# Binding a strand edge and its neighboring tyrosine on a LytTR regulator

A tyrosine marks one end of this binding site, on a sheet that also presents a phenylalanine, a second tyrosine and two glutamates. The target is a LytTR family transcriptional regulator from Runella, possibly just one domain of it, and the binder is a 70-residue miniprotein.

Target: MSLFPLTDRTQLLLEDILYFEGEGNYTFVYYRNRPAVLLSKSIGFLMERLPEGMFIRISRKYAIHKNAANSLQFEQGEREVTFFESITLTVSRRRWREFKKTVGTKPIRLRK

Starting binder: QPPASLEGTIRDVDALRALLRQAERRKSGPPQTFEVVNPEGDKVGTFRLNPDHPDREALIAALRREIAAQ

Structure prediction before any mutation:
Amino acid sequence: MSLFPLTDRTQLLLEDILYFEGEGNYTFVYYRNRPAVLLSKSIGFLMERLPEGMFIRISRKYAIHKNAANSLQFEQGEREVTFFESITLTVSRRRWREFKKTVGTKPIRLRK
Amino acid sequence: QPPASLEGTIRDVDALRALLRQAERRKSGPPQTFEVVNPEGDKVGTFRLNPDHPDREALIAALRREIAAQ
């Protein structure tokens, strides 16, 4: 487990991050087992500097950890996706086709 | 447990607005804690929000007044 140096003064524990929520020039960082963090960096700034492929941008506002793809649930024809059993976000129409390519041709569905 | 609290000194009005929007959107659910980091990378405050607490609206109003005082 290691800290990623985002800037000289800001380090992120990427393996524990579930997703990012952008809010203007700020970003909420949601961690698995620790408090969320509000950073004074935009989500675009983060996506430009984070390791390629580690997070999937799903809309202007949200990016999710690549490991979310292992637990995604969504209905055919819907852009609302649920991951890690409890987090539900909407993938933008513009990004939907590329999102599906990134996570595969068919979503994993849990048996009820 | 208090309905919500803001610890520390957060002087960035845009950070306060982001916290306010979060508080306004979370109408129910478990308590959430946010650590606030300034542009220099320092932790300057902690914001705790309990969306289900009956005094939630009073906290939101107080946060709006704090922002307006900036």

All structures here are predicted, and every effect on binding is computed from them rather than measured.

The binder's first helix lies across target Y26, F28 and L38, offering R21 and R25 to target E21 and E23. Its second strand pairs with the backbone of target A36 and L38, and the following loop reaches target R9. Mutations always refer to the binder, and each variant is made from the current lead, initially the starting design.

## The rim of the site

By the model's reckoning, R25L/R26K/E35L/E40P is a much weaker binder than the current lead. It has no reliable pose, so its contacts cannot be read. Binder R25 had formed salt bridges with target E21 and E23, which leucine cannot do, and binder R26 had hydrogen-bonded to target Y30. Proline also constrains the loop near target R9. Any of these could matter.

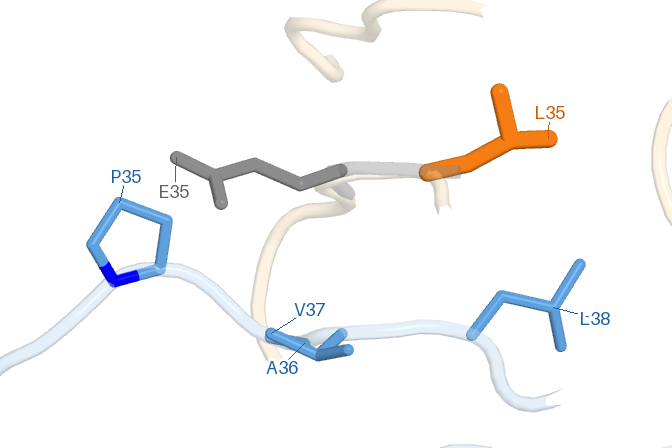
E35L beside target P35, A36, V37 and L38, with the old side chain gray, the new one orange and target residues blue. Dashes in these pictures mark polar contacts in a single prediction; only those that persist from model to model count as bonds in the text.

D12P/A15L/E35R/E40W is likely a far poorer binder than the current lead, and the model cannot place it with confidence. Proline cannot reproduce binder D12's hydrogen bond to target Y26, and leucine adds bulk where binder A15 touched the same ring. The strand and loop change too, so the cause stays open.

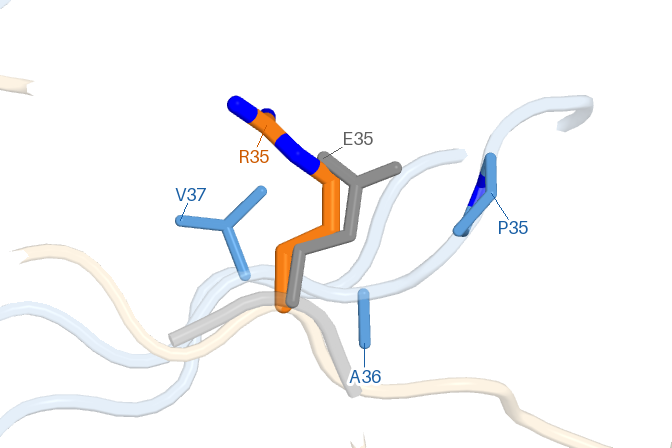
E35R beside target P35, A36 and V37.

If the binder acquires D12T/D14E/Q32A/E40K, the complex is expected to be much less stable. No dependable pose emerges. Two mutations alter contacts with target Y26, while E40K brings positive charge near target R9. Like the previous variant, this one replaces binder D12, a suggestive but unproven link.

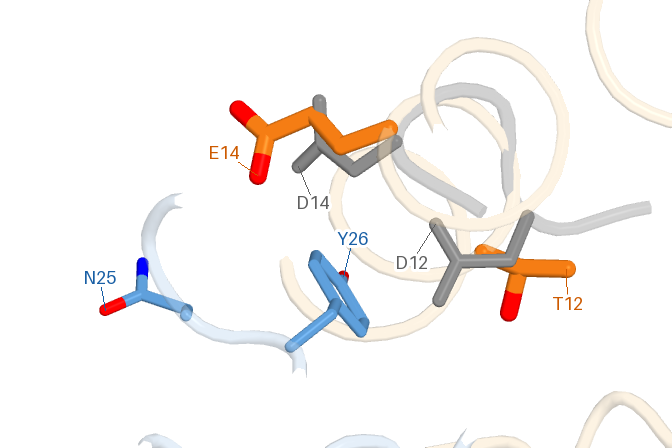
D14E and D12T beside target N25 and Y26.

## The paired strand and its flanks

The predicted effect of E35L/V37L on binding is favorable, and this variant becomes the current lead. Both positions keep their backbone hydrogen bonds. Binder L35 rests on target P35, as the glutamate did, and binder L37 on target V37 and L39, as the valine did. Leucines plausibly cover this nonpolar edge better, though their contributions cannot be separated. E35L evidently did not doom the first variant by itself.

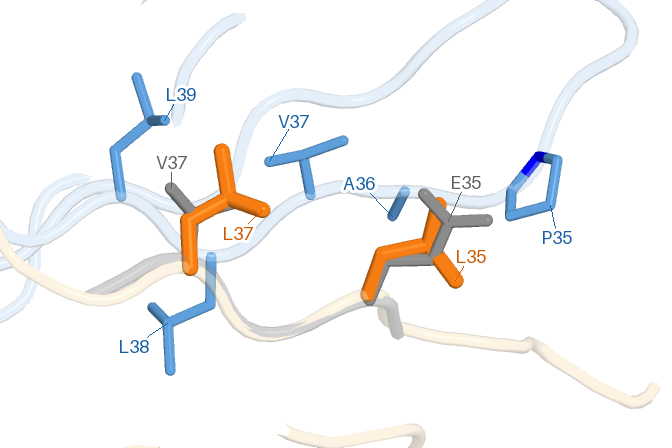
V37L and E35L along target P35, A36, V37, L38 and L39.

In the computational screen, D14T/L35R/L37Q/E40Q is predicted to weaken binding sharply. The model finds no convincing arrangement. Both strand leucines become polar, which may suit target P35, V37 and L39 poorly when done together, but the helix and loop mutations could share responsibility.

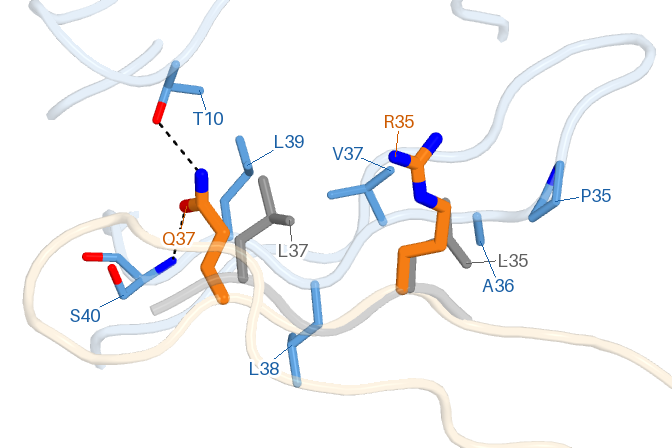
L37Q and L35R with target T10 and the stretch from P35 to S40.

Modeled next is D14K/E40D, which appears to leave binding about the same. Binder K14 leans on target Y26 just as the aspartate did, suggesting that charge matters little there. Binder D40 makes a salt bridge with target R9, which E40 only grazed in the current lead, while binder P39 loses contact with target S40. Neither mutation is kept.

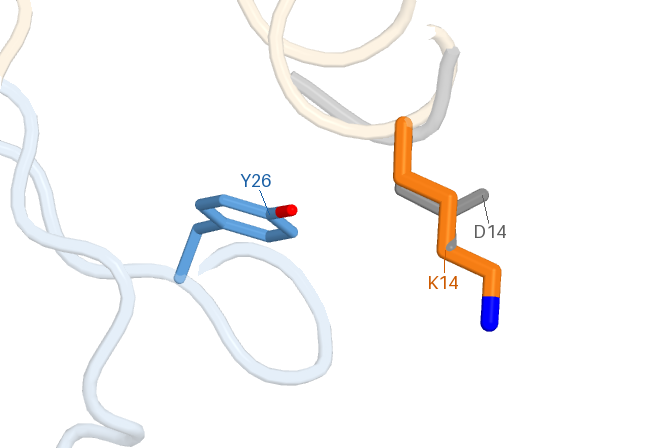
D14K beside target Y26.

The model rates R21P/Q22D/L35I/V36I a much weaker binder than the current lead and gives it no trustworthy pose. Binder R21 had paired with target E23, and binder Q22 had reached target E21, Y30 and F28. Proline removes that salt bridge and may disrupt the helix, while aspartate brings negative charge toward the glutamates. The two isoleucines cannot be judged separately.

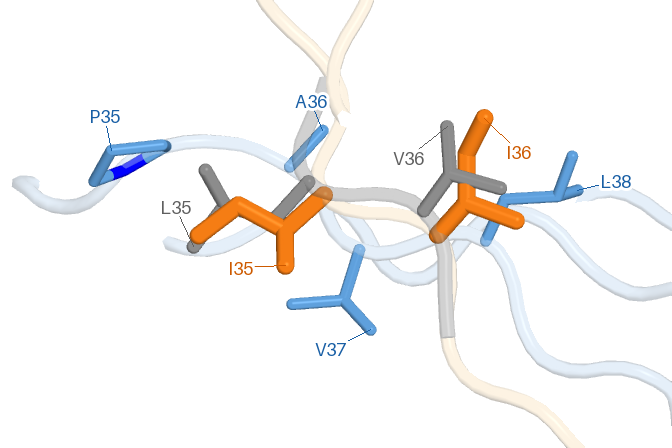
L35I and V36I along target P35, A36, V37 and L38.

P3A/D14N/N38D/F47M is likely a better binder than the current lead and takes its place. Binder N14 still lies against target Y26, position 38 still just brushes target S40, and positions 3 and 47 make no lasting target contact. Binder Q32 gains packing on target Y30, while Q22 loses its hydrogen bond to that tyrosine and P39 its packing on target S40. These shifts do not clearly explain the gain.

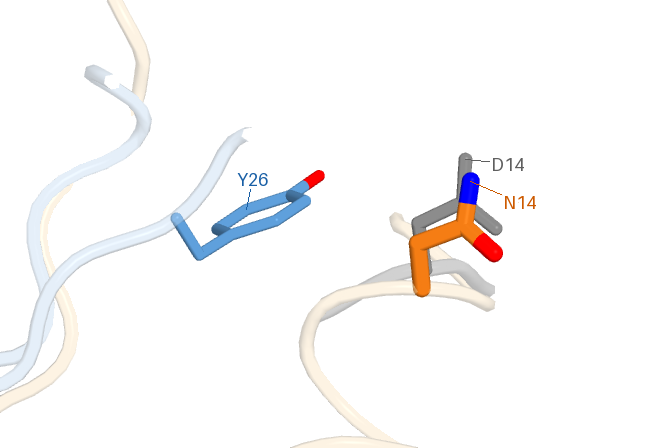
D14N beside target Y26.

With L37Y/P39E, the complex is expected to be about as stable as before. Binder Y37 keeps the backbone bond to target L38 and the packing on target V37, but loses target L39. Binder E39, like the proline, only skims target S40 and K41. The strand edge seems to accommodate a large ring, and the current lead stands.

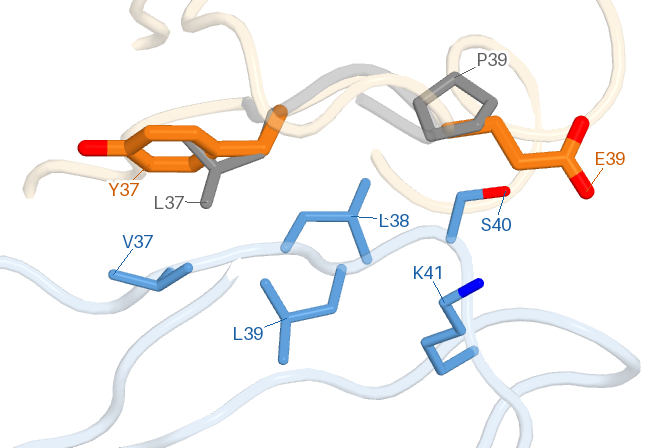
L37Y and P39E beside target V37, L38, L39, S40 and K41.

## The helix face and the strand edge

The computed effect of A15Q/R25F is strongly unfavorable, and the pose becomes uncertain. Glutamine enlarges a residue that sat against target Y26, and phenylalanine removes binder R25's salt bridge with target E21. Both variants replacing R25 have fared badly, so that bridge may outweigh the nearby like charge of target K61, although neither isolates it.

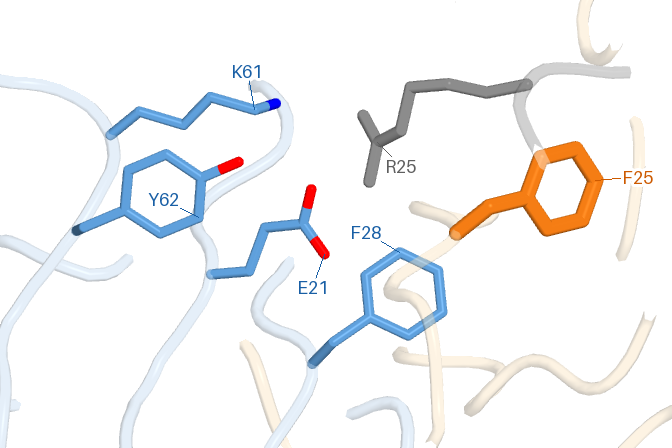
R25F, laid onto the current lead's pose, with target E21, F28, K61 and Y62.

The screen predicts little change in binding for R21K/L37E, so it is not adopted. Binder K21 preserves the packing and salt bridge with target E23, as a long cationic side chain should. Binder E37 still packs against target V37 and L39, presumably through its methylene groups, and adds a hydrogen bond to target T10. Position 37 therefore need not be strictly hydrophobic.

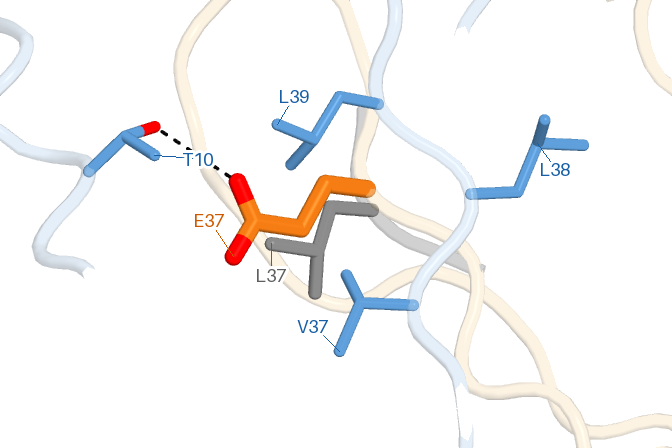
L37E with target T10, V37, L38 and L39.

When N14I/L35W/V36Y/L37V is modeled, binding appears essentially unaffected. Binder I14 keeps contact with target Y26, W35 spreads across target P35 and V37, and Y36 settles on target L38. Binder V37 retains the leucine's partners, and the salt bridge to target R9 passes from binder D42 to E40. The extra aromatic contact brings no net advantage, and the current lead stays.

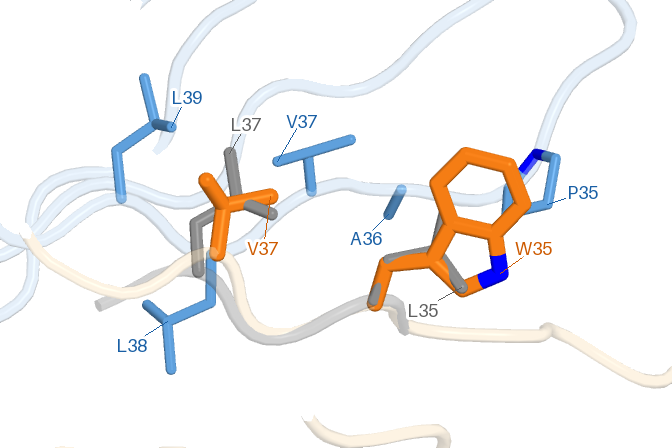
L35W and L37V along target P35, A36, V37, L38 and L39.

By the model's reckoning, Q32M/L37T binds about as well as the current lead, which is retained. Binder M32 packs on target Y30 as the glutamine did. Binder T37 gives up packing on target V37 and L39 but keeps its strand pairing, adding a side-chain hydrogen bond to the backbone of target L38 and a backbone bond to target S40. Polar contacts may offset the lost packing.

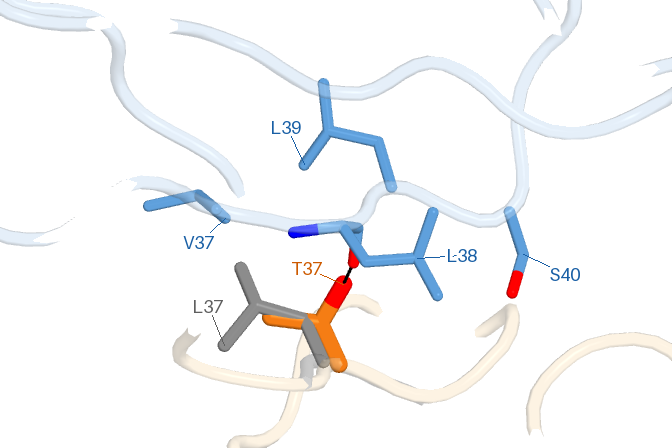
L37T with target V37, L38, L39 and S40.

## The end of the strand and the adjoining loop

L37D/E40Q is likely a far poorer binder than the current lead. Binder D37 keeps the backbone bond to target L38 but loses the packing on target V37 and L39, without threonine's extra hydrogen bonds. Binder Q40 loses the backbone bond to target R9, and binder R26 and Q32 both let go of target Y30. A short, charged side chain may fit this nonpolar patch badly, though E40Q could also contribute.

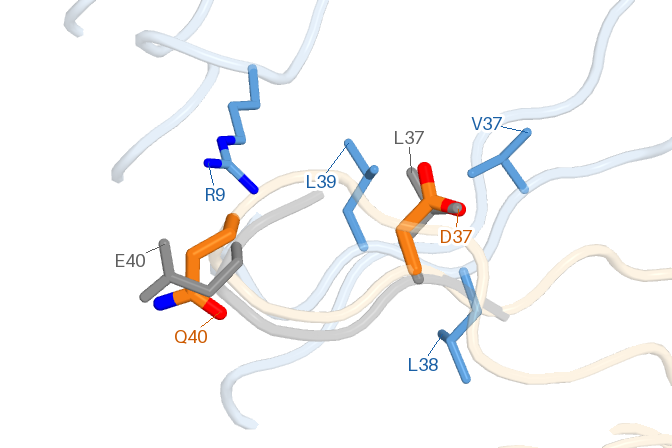
L37D and E40Q with target R9, V37, L38 and L39.

Given N14G/A18V/L37V/E40R, the complex is predicted to stay about as stable, leaving the current lead in place. Binder G14 largely withdraws from target Y26, while V18 adds target Y26 and L38 to the alanine's contacts with E23 and F28. Binder V37 maintains the strand packing. Binder R40 keeps the backbone bond to target R9 despite their like charges, so an acid is not essential there.

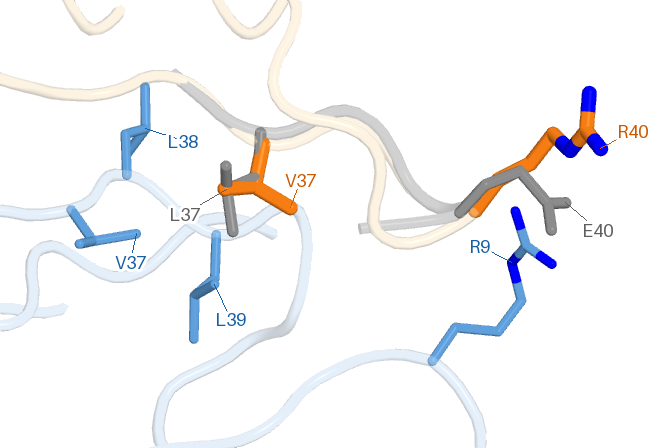
L37V and E40R with target R9, V37, L38 and L39.

The predicted effect of A15K/P39Y is neutral, and it is not carried forward. Binder K15 still packs on target Y26 and reaches a hydrogen bond with target S40, while Y39 gains a backbone bond to target K41. Since a long side chain fits at position 15, size alone is unlikely to explain the earlier losses involving A15L and A15Q.

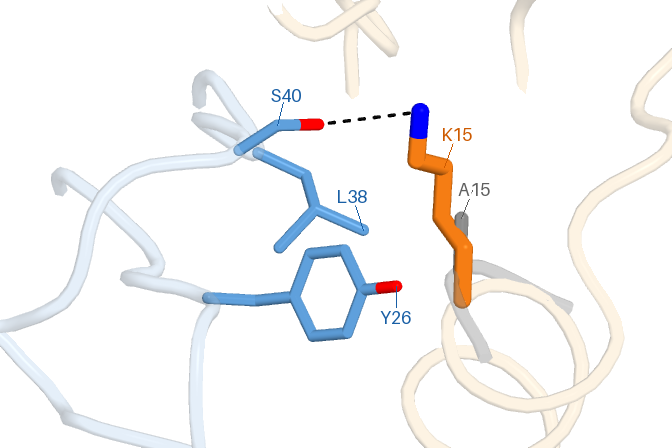
A15K with target Y26, L38 and S40.

In the screen, A18K/L37T is predicted to leave binding roughly unchanged, and the current lead holds. Binder K18 adds target Y26 to its contacts with E23 and F28, while binder R21 loses its packing on target E23 and sits near the like charge of target K61. Binder T37 again trades packing for a hydrogen bond to the backbone of target L38.

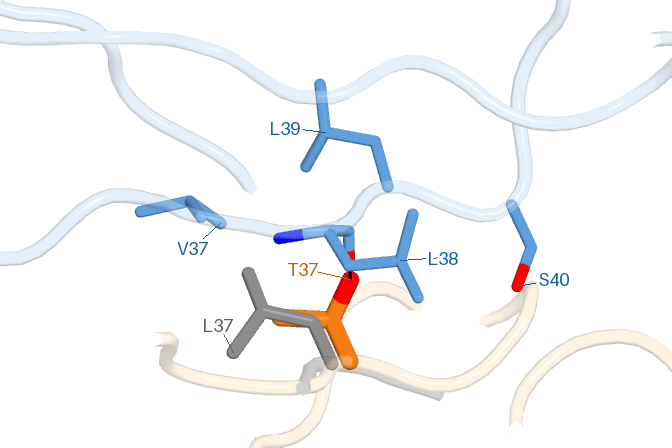
L37T beside target V37, L38, L39 and S40.

Modeling T33F/L37K/P39T/E40M suggests severely impaired binding. Binder F33 preserves the threonine's contacts with target P35 and A36, and T39 remains marginal near target S40. Binder K37 loses target L39, and M40 loses the backbone bond to target R9. Tyrosine at 37 also lost L39 without a net penalty, so the loop may matter more, but no mutation is isolated.

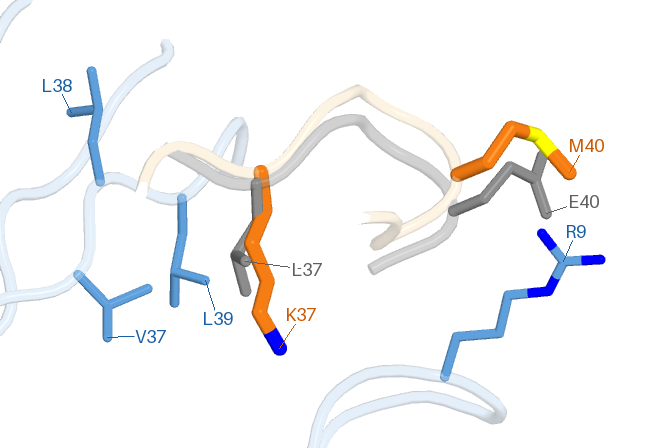
L37K and E40M with target R9, V37, L38 and L39.

## The helix beside the glutamates

The model rates Q22L/D38H as good a binder as the current lead, which remains unchanged. Binder L22 keeps the packing on target F28 but cannot hydrogen-bond to target E21. Binder R26 now forms a salt bridge with that glutamate, perhaps compensating. Binder H38, like the aspartate, hardly engages target S40.

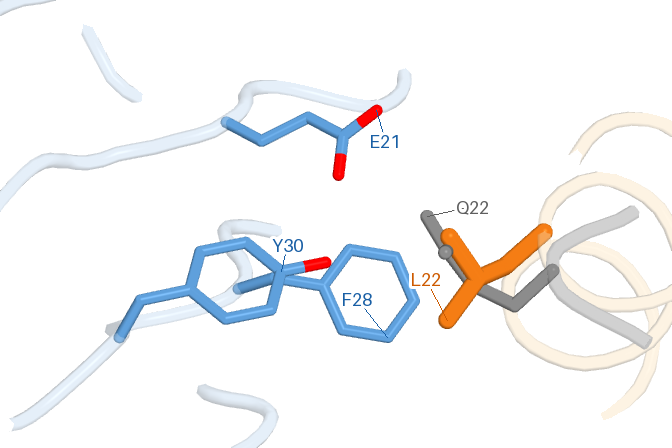
Q22L with target E21, F28 and Y30.

## What the target wants from a binder

The best design carries P3A/D14N/E35L/V37L/N38D/F47M. It is predicted to bind far better than the starting design, with a confidently modeled interface.

Final binder: QPAASLEGTIRDVNALRALLRQAERRKSGPPQTFLVLDPEGDKVGTMRLNPDHPDREALIAALRREIAAQ

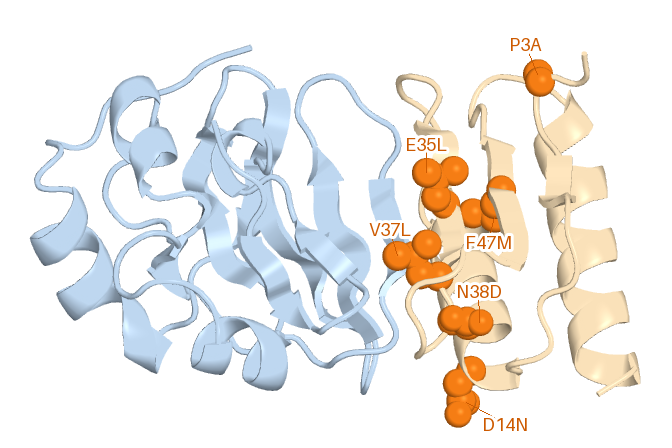
The final complex, with the target pale blue, the binder pale orange and side chains that differ from the start as orange spheres.

The predictions favor a binder strand paired with target A36 and L38 through positions 33, 35 and 37. Leucines at 35 and 37 suit the nonpolar edge, although 37 also accepts valine, tyrosine, threonine or glutamate in the combinations tried. Binder F34 and L19, never varied, supply nonpolar packing on target F28, Y30 and A36, and on target L38, respectively.

On the helix, the predictions favor positive side chains at 21 and 25, facing target E23 and E21, with D12 just before the helix hydrogen-bonding to target Y26. Positions 14, 15 and 18 are more permissive. The loop seems to benefit from staying in touch with target R9, and glutamate, aspartate or arginine at 40 all allow this.

The changes to avoid are replacing D12 or R25, putting proline in the helix or arginine at 35, and pairing aspartate, glutamine or lysine at 37 with a neutral residue at 40. Each accompanies a large predicted loss, but always alongside other mutations, so these are cautions about combinations more than verdicts on single residues.